# Side-chain substitutions in a minibinder against a bacterial carrier domain-containing protein

The target is a bacterial carrier domain-containing protein, possibly just one domain of it.

Target sequence: MESDENRRRRVEQALREAIGVVLPTVRPGLVTGDKHLRDLGADSVDRIEIILEVTTRLGVRDPMSSFSDIPDIDALVDRLSQAVRA

Starting binder sequence: STLRELVEAVENGKTDEEKEKTLEKILERAGGFRRYVATVIKVVIDETGKAEEELEELKKAKTKKEMVKILHNVIKKYPDVLKNIVKLIFQ

Predicted complex (target, then binder):
Amino acid sequence: MESDENRRRRVEQALREAIGVVLPTVRPGLVTGDKHLRDLGADSVDRIEIILEVTTRLGVRDPMSSFSDIPDIDALVDRLSQAVRA
Amino acid sequence: STLRELVEAVENGKTDEEKEKTLEKILERAGGFRRYVATVIKVVIDETGKAEEELEELKKAKTKKEMVKILHNVIKKYPDVLKNIVKLIFQ
Repeated sequence: MESDENRRRRVEQALREAIGVVLPTVRPGLVTGDKHLRDLGADSVDRIEIILEVTTRLGVRDPMSSFSDIPDIDALVDRLSQAVRA
Repeated sequence: STLRELVEAVENGKTDEEKEKTLEKILERAGGFRRYVATVIKVVIDETGKAEEELEELKKAKTKKEMVKILHNVIKKYPDVLKNIVKLIFQ
């Protein structure tokens, strides 16, 4: 069984890959946990695409509407990690 | 945001022609037709399990006008789903 730490690391990597696909010009070093996706230049469609891409990669079935009130990348990783465990 | 503008264009327009003209202008400014229409359809699929047919229609679409008509139909069929997503993305 995967540890909580390994699951979180896997989720973070999947999110970083999704960001790289949707926002290919963003330097990886600028993707820090304290940033919102809008801070990386993601418009509303970009943010939808990132969530769809990462949830597909992780096999998460939670609908888009369940990802509300997420203030930054750390919180998004935490929320996705919870969805993967369930 | 682009998604909010697309939803509002359909909500606020008086005729199908006016709505589609406004949708086309928004997509032109955003710099993408197929990508943006596909993303709207995909979020509807994600939320409802419906709209796969519209995604297939988009794959066959060859003109901006065809893509705008598909987008208009999707927004007309799923207005509450898309309005809810607009609210969530801005929080």

All structures and binding outcomes here are computer predictions rather than measurements.

## Binder helix 6 and target Met64 and Ser65

In which direction does p.Ile85Phe shift affinity for the target? Neither; predicted affinity is about unchanged. In binder helix 6, Ile85 rests against target Met64 and Ser65, and the larger phenylalanine also reaches target Ile48. Gains may be offset by losses, including binder Glu47's hydrogen bond to the target Met64 backbone. The starting design remains the current lead.

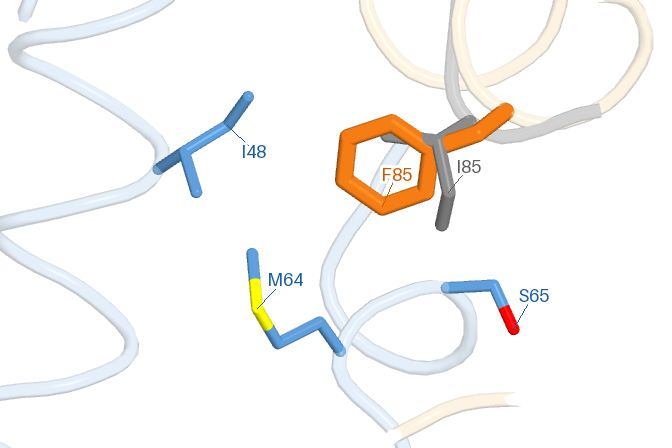
p.Ile85Phe beside target Ile48, Met64 and Ser65, with the old side chain gray, the new one orange and target residues blue. In every panel, a dashed line is a polar contact in that particular model; some don't hold up in repeat predictions, and the text doesn't count them.

Does p.Leu88Ser leave binding better or worse than in the current lead? Neither; modelled binding looks about equal. Binder Leu88, also in helix 6, lies against target Ser65 and Ser68, which the small, polar serine only grazes. That packing apparently contributes little here. Leu88 stays.

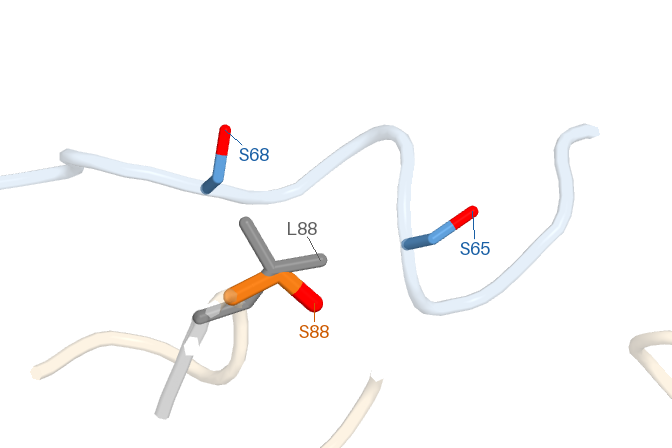
p.Leu88Ser beside target Ser65 and Ser68.

Is the p.Ile85Leu mutant a stronger or weaker binder than the current lead? Stronger, by prediction, and it becomes the current lead. Leucine touches target Met64 and Ser65 just as isoleucine does, while binder Thr39 loses its hydrogen bond to target Glu49. These contacts do not explain the gain, though branching farther from the backbone may suit the helix better.

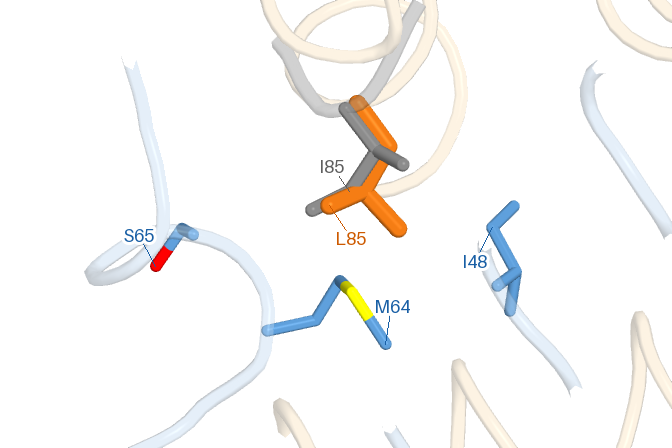
p.Ile85Leu with target Ile48, Met64 and Ser65.

## Binder helix 3 and the surrounding positions

What does p.Tyr36Trp + p.Gln91Asn do to binding? Predicted binding is reduced, and the pair is dropped. In the current lead, Tyr36 of helix 3 hydrogen-bonds to target Asp43 and lies against it and Val45, while the binder's terminal Gln91 skims target His36 and Asp69. The mutant cannot be placed reliably on the target, so its contacts are unknown, and neither substitution can be singled out.

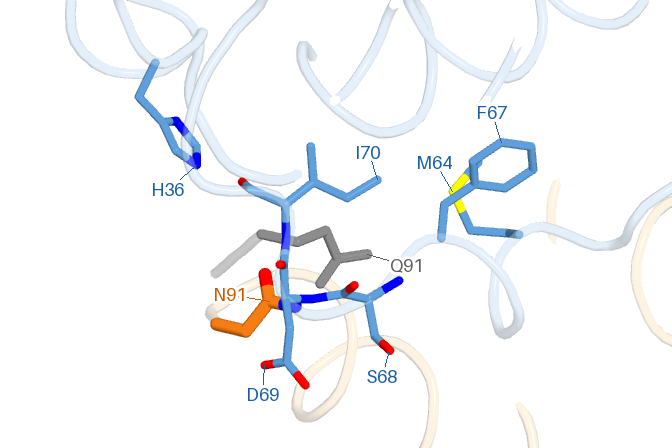
p.Gln91Asn, overlaid on the earlier design's pose, near target His36, Ser68, Asp69 and Ile70.

Which way does p.Glu47Tyr + p.Gln91Met move affinity? Downward, the model predicts, so neither is kept. Binder Glu47 in helix 3 hydrogen-bonds to the backbone of target Met64 and Ser65 and to the Ser65 side chain; tyrosine merely leans on Met64. Binder Met91 gains packing against target His36 and Ile70 and a backbone hydrogen bond to His36, but the lost bonds at position 47 may matter more.

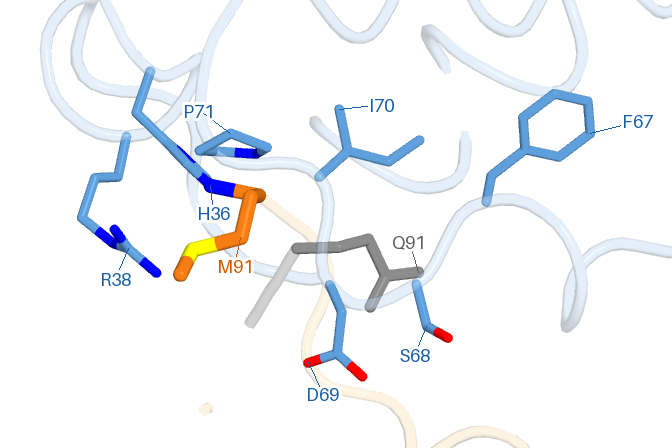
p.Gln91Met near target His36, Asp69 and Ile70.

Does the binder hold the target better or worse with p.Tyr36Arg? Better, in the prediction, and Arg36 is carried forward. Arginine keeps tyrosine's packing against target Val45 and replaces the hydrogen bond to target Asp43 with salt bridges to target Asp43 and Asp46. A long aliphatic stem with a positive tip seems well matched to a hydrophobic residue flanked by acids.

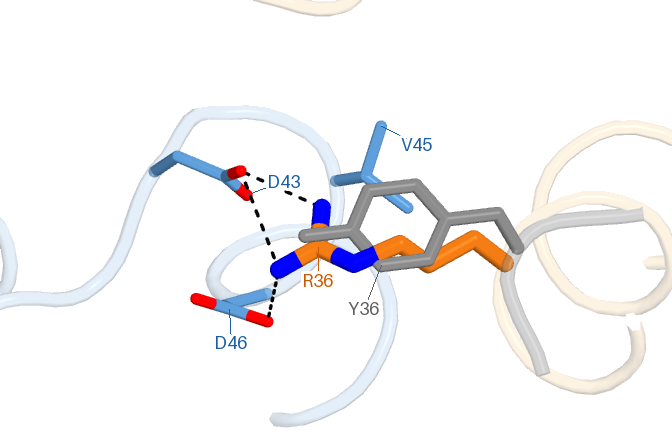
p.Tyr36Arg with target Asp43, Val45 and Asp46.

Is p.Glu8Asp stronger or weaker than the current lead? It is predicted to be stronger, and Asp8 is retained. Neither acid at this helix 1 position makes lasting contact with the target. Elsewhere, binder Leu3 now meets target Ile48, and binder Arg29 forms salt bridges with target Asp43 and Asp46. The benefit therefore looks indirect, although how the shorter side chain brings it about is unclear.

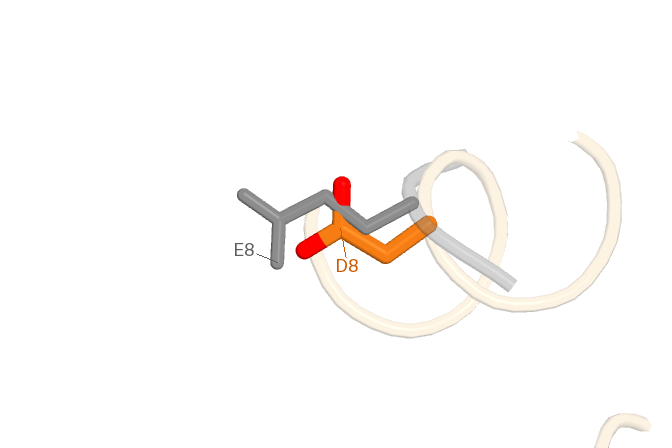
p.Glu8Asp, with no target residue close enough to draw.

## The target's hydrophobic patch and acidic edge

What is the consequence of p.Leu85Met for binding? Computed binding is greatly reduced, so Leu85 stays. Methionine keeps leucine's contacts with target Met64 and Ser65, and binder Leu88 and Ile89 gain some packing. However, binder Arg29 loses its salt bridges and binder Leu3 leaves target Ile48. The contacts at position 85 do not explain the drop; the flexible side chain may subtly alter how the binder sits.

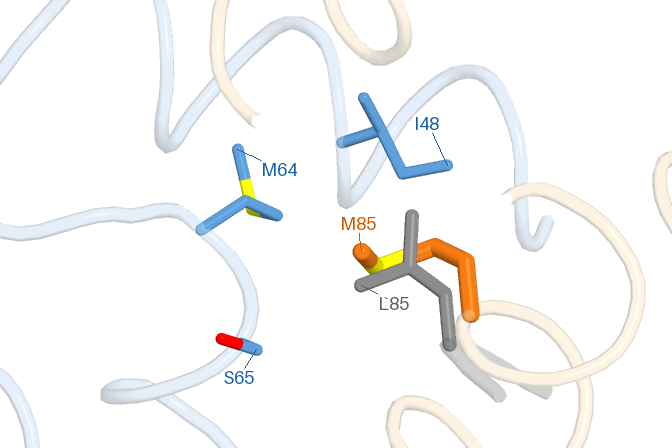
p.Leu85Met beside target Ile48, Met64 and Ser65.

In which direction does p.Arg36Phe + p.Thr39Tyr shift affinity? Steeply downward, by prediction, and both are set aside. Binder Arg36 pairs with target Asp43 and Asp46, while Thr39, one helical turn along, nestles among target Val45, Ile48 and Glu49. The mutant has no trustworthy bound structure. Phenylalanine cannot form salt bridges and tyrosine may crowd threonine's space, but either explanation is conjecture.

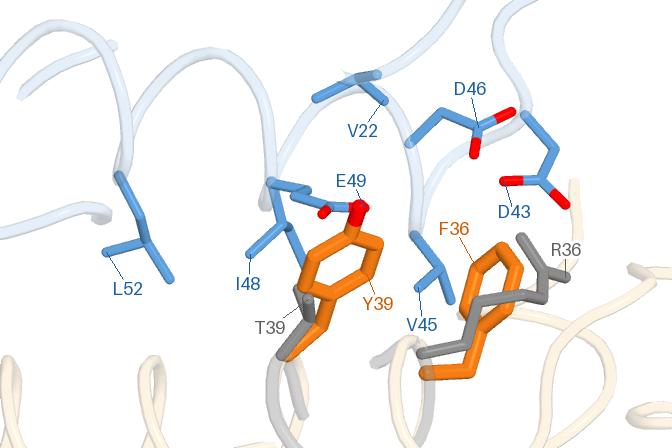
p.Arg36Phe + p.Thr39Tyr, overlaid on the earlier design's pose, with target Asp43, Val45, Asp46, Ile48 and Glu49.

How well does the p.Asp46Ile + p.Leu85Val mutant bind the target compared with the current lead? Far worse in the model, so the current lead stands. Isoleucine preserves binder Asp46's packing against target Leu52 but loses its hydrogen bond to the target Met64 backbone. The shorter binder Val85 touches target Ile48 instead of Met64 and Ser65, and binder Arg29's salt bridges disappear. Either substitution could be responsible.

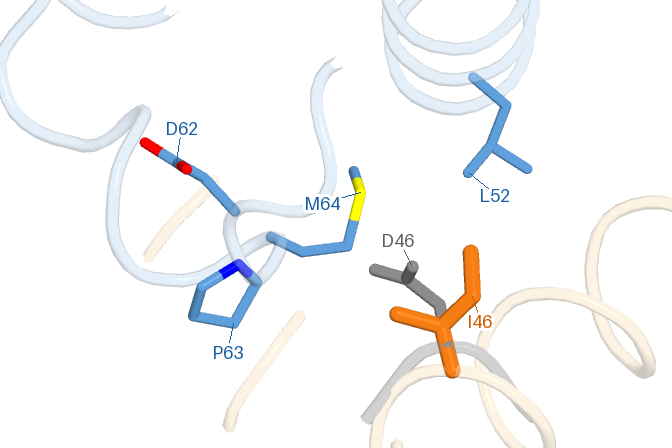
p.Asp46Ile with target Leu52, Asp62, Pro63 and Met64.

Is the p.Ser1Gln + p.Thr2Arg mutant stronger or weaker? It is predicted to be much weaker and is discarded. Binder position 1 only brushes target Ser44 either way. Binder Thr2 hydrogen-bonds to target Asp43 and fits against it and Val45; arginine forms a salt bridge with Asp43 but gives up Val45. A compact fit at the start of helix 1 may count for more than charge.

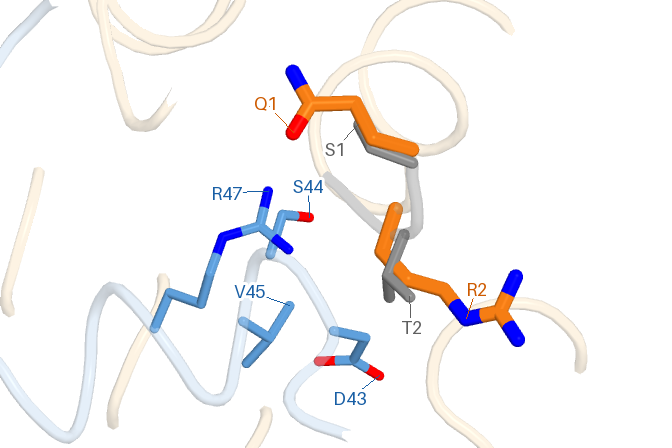
p.Ser1Gln + p.Thr2Arg near target Asp43, Ser44, Val45 and Arg47.

How does p.Val40Met + p.Asp46Pro affect binding? Expected binding falls sharply, and neither is adopted. Binder Met40 settles against target Val45, which valine hardly reaches, but binder Pro46 loses aspartate's contacts with target Leu52 and Met64. Neighboring binder Glu47 also loses its bonds to the target backbone. Proline lacks a backbone amide hydrogen and plausibly distorts helix 3, though it is not tested alone.

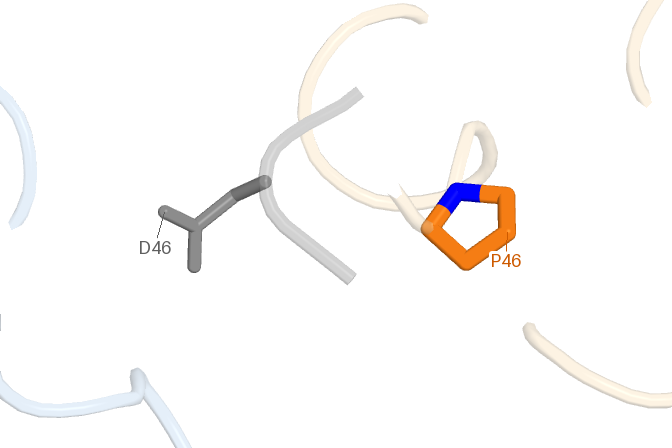
p.Asp46Pro, with the old binder overlaid on the new pose and no target residue near enough to draw.

Which way does affinity go with p.Arg36Glu + p.Val40Gly? Far downward, according to the model, and the pair is rejected. Binder Glu36 loses arginine's salt bridges and scarcely touches target Val45, while binder Gly40 loses valine's faint contact there. The binder shifts, and its Thr2 lets go of target Asp43 and Ser44. Repulsion from the target's aspartates and a helix loosened by glycine are both plausible causes.

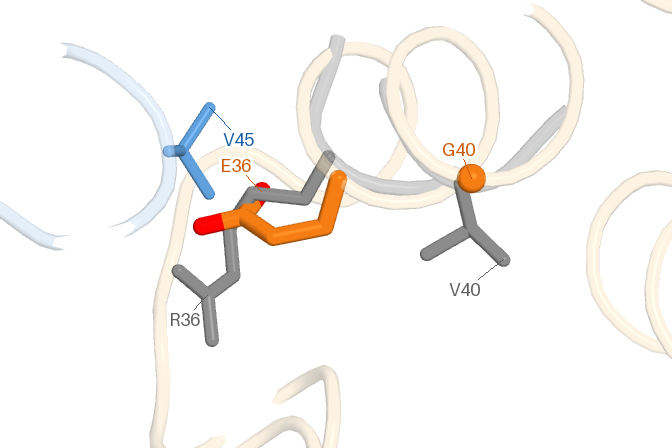
p.Arg36Glu + p.Val40Gly near target Val45, with the old binder overlaid on the new pose.

## Along helix 3, from target Asp43 to Ser65

Is binding better or worse after p.Arg35Lys + p.Glu47Tyr? Much worse, as computed, so the current lead is unchanged. Binder Lys35 reproduces arginine's packing and salt bridge with target Glu49. Binder Tyr47, however, loses glutamate's hydrogen bonds to target Met64 and Ser65 and finds no stable partner, and binder Leu85 parts from the same residues. The contacts point toward position 47 without isolating it.

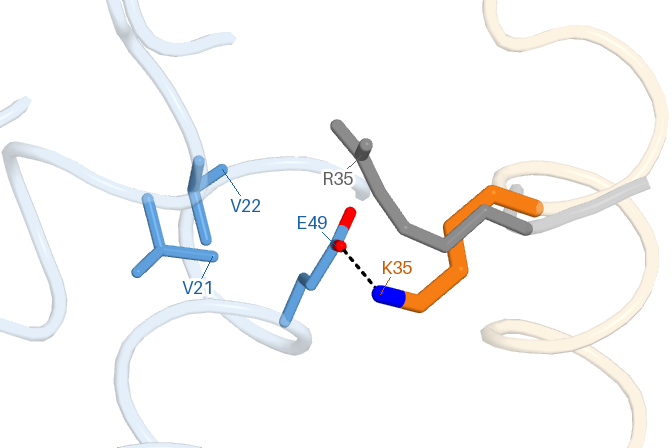
p.Arg35Lys with target Val21, Val22 and Glu49.

Is p.Arg36Lys + p.Asp46Tyr a stronger or weaker binder? Stronger, by prediction, and it becomes the current lead. Binder Lys36 keeps the salt bridges to target Asp43 and Asp46 and the contact with Val45. Binder Tyr46 trades aspartate's hydrogen bond to the target Met64 backbone for one to the Asp62 backbone, and spreads over target Leu52, Asp62, Pro63 and Met64. This broader coverage may outweigh the loss of binder Arg29's salt bridges and Leu3's packing, though lysine could also contribute.

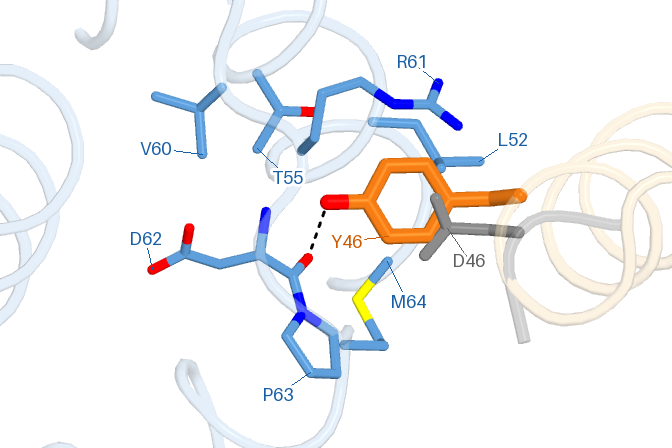
p.Asp46Tyr with target Leu52, Arg61, Asp62, Pro63 and Met64.

What happens to binding with p.Thr2Ile + p.Lys36Tyr? Modelled binding is greatly reduced, so Thr2 and Lys36 stay. Binder Ile2 packs like threonine but lacks the hydroxyl that bonds to target Asp43. Binder Tyr36 still touches target Val45, yet offers a hydrogen bond to Asp43 in place of lysine's salt bridges. Each substitution removes polar contact with the acidic patch, which probably accounts for the loss.

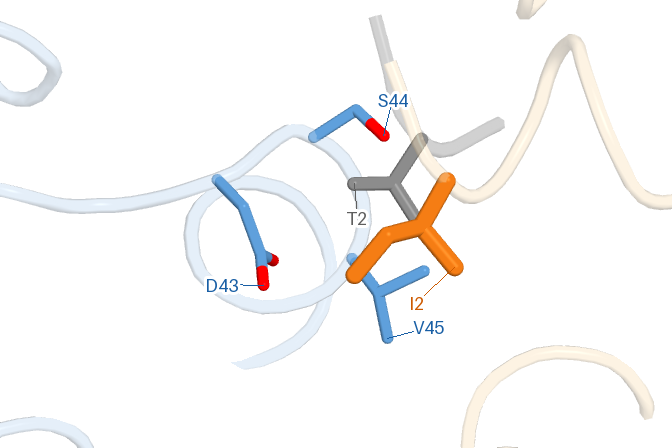
p.Thr2Ile beside target Asp43, Ser44 and Val45.

In which direction does p.Glu47Tyr alone shift affinity? Downward; predicted affinity drops by a large margin, and Glu47 is kept. Here both residues lie against target Met64 and hydrogen-bond to its backbone, but binder Tyr46 loses its packing against target Asp62 and Pro63. A second ring may disturb its neighbor. That cannot explain the earlier Tyr47 mutants, which lack Tyr46, so tyrosine may fit this site poorly in general.

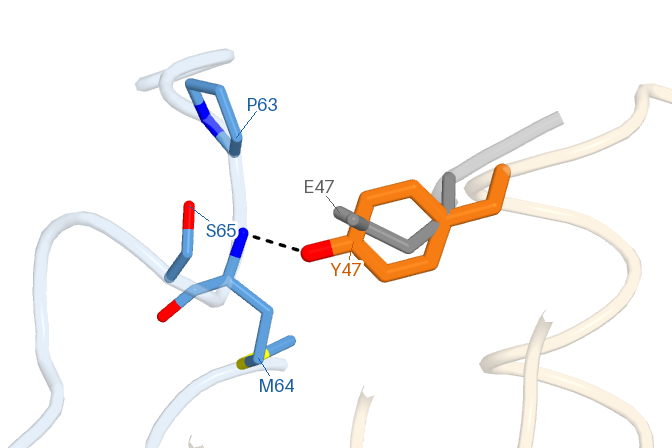
p.Glu47Tyr with target Pro63, Met64 and Ser65.

## The binder's termini and the target helix around Ser44

Does p.Leu3Ala + p.Leu6Phe leave binding better or worse? Far worse, the model predicts, and both leucines stay. Binder position 3 keeps its backbone hydrogen bond to target Ser44, and position 6 only skims target Val45 before and after. The contacts do not explain the result; shrinking one helix 1 leucine and enlarging another may upset the binder's own packing.

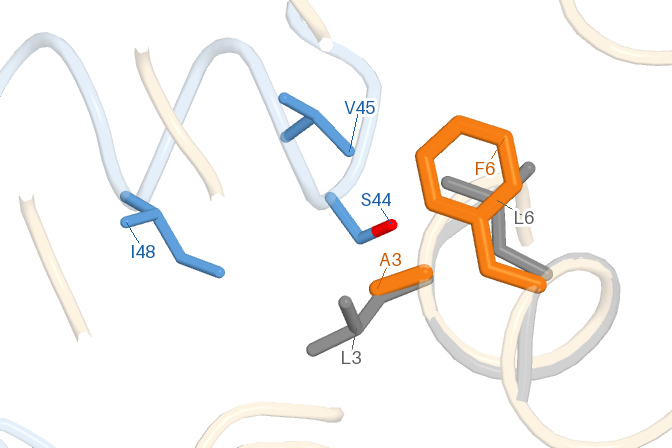
p.Leu3Ala + p.Leu6Phe near target Ser44, Val45 and Ile48.

Is the p.Ile89Tyr + p.Phe90Gly mutant stronger or weaker than the current lead? Stronger in the prediction, and both substitutions are kept. Binder Ile89 in helix 6 just grazes target Ser44 and Arg47. Tyrosine lies among target Arg47, Ile48, Ile51, Met64 and Ser68, hydrogen-bonds to the Met64 and Ser68 backbones, and bonds through its own backbone to Arg47. Binder Phe90 has no lasting target contact, and glycine merely brushes target Ser44. The hydroxyl-tipped ring probably drives the gain, although glycine may help it settle.

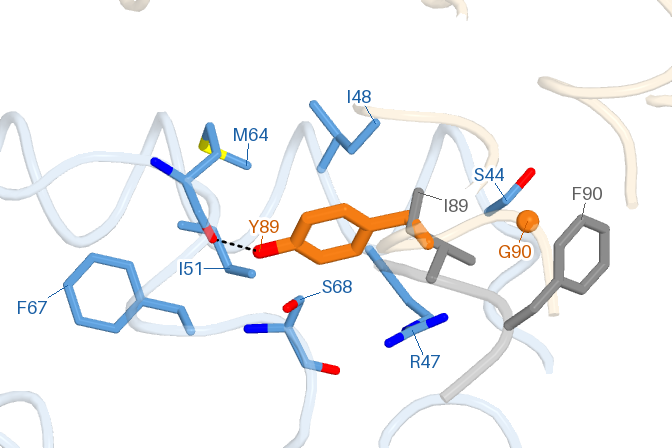
p.Ile89Tyr + p.Phe90Gly with target Ser44, Arg47, Ile48, Ile51, Met64 and Ser68.

## The whole interface

The best design overall carries p.Glu8Asp + p.Tyr36Lys + p.Asp46Tyr + p.Ile85Leu + p.Ile89Tyr + p.Phe90Gly. It is predicted to bind far better than the starting design, with a confidently modelled interface.

Final binder sequence: STLRELVDAVENGKTDEEKEKTLEKILERAGGFRRKVATVIKVVIYETGKAEEELEELKKAKTKKEMVKILHNVIKKYPDVLKNLVKLYGQ

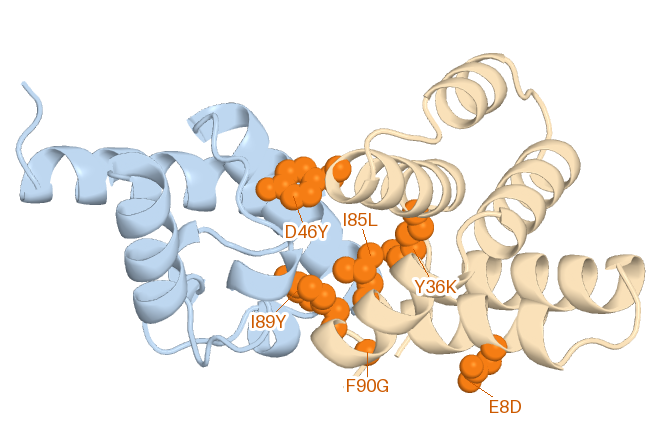
The final complex, with the target pale blue, the binder pale orange and side chains that differ from the start shown as orange spheres.

At the acidic patch of target Asp43 and Asp46, the predictions favor a long, positive side chain, arginine or lysine, at binder position 36. Binder position 35 likewise supplies a positive partner for target Glu49. Compact threonines at binder positions 2 and 39 fit against target Val45, although their replacements are tested only in pairs.

Across the hydrophobic surface of target Ile48, Ile51, Leu52 and Met64, the favored design places binder Val43 and Leu85, with tyrosines at 46 and 89 that combine broad packing with hydrogen bonds to the target backbone. Each tyrosine arrives with another substitution, so its individual value is inferred. The predictions also favor glutamate at binder position 47, beside target Met64, and aspartate at position 8, away from the interface.

The clearest things to avoid in the binder, each predicted to weaken binding on its own, are methionine at 85 and tyrosine at 47. Paired mutants add caution against aromatic or acidic residues at 36, bulk at 39, proline within helix 3, and disturbing Thr2 or the leucines at 3 and 6.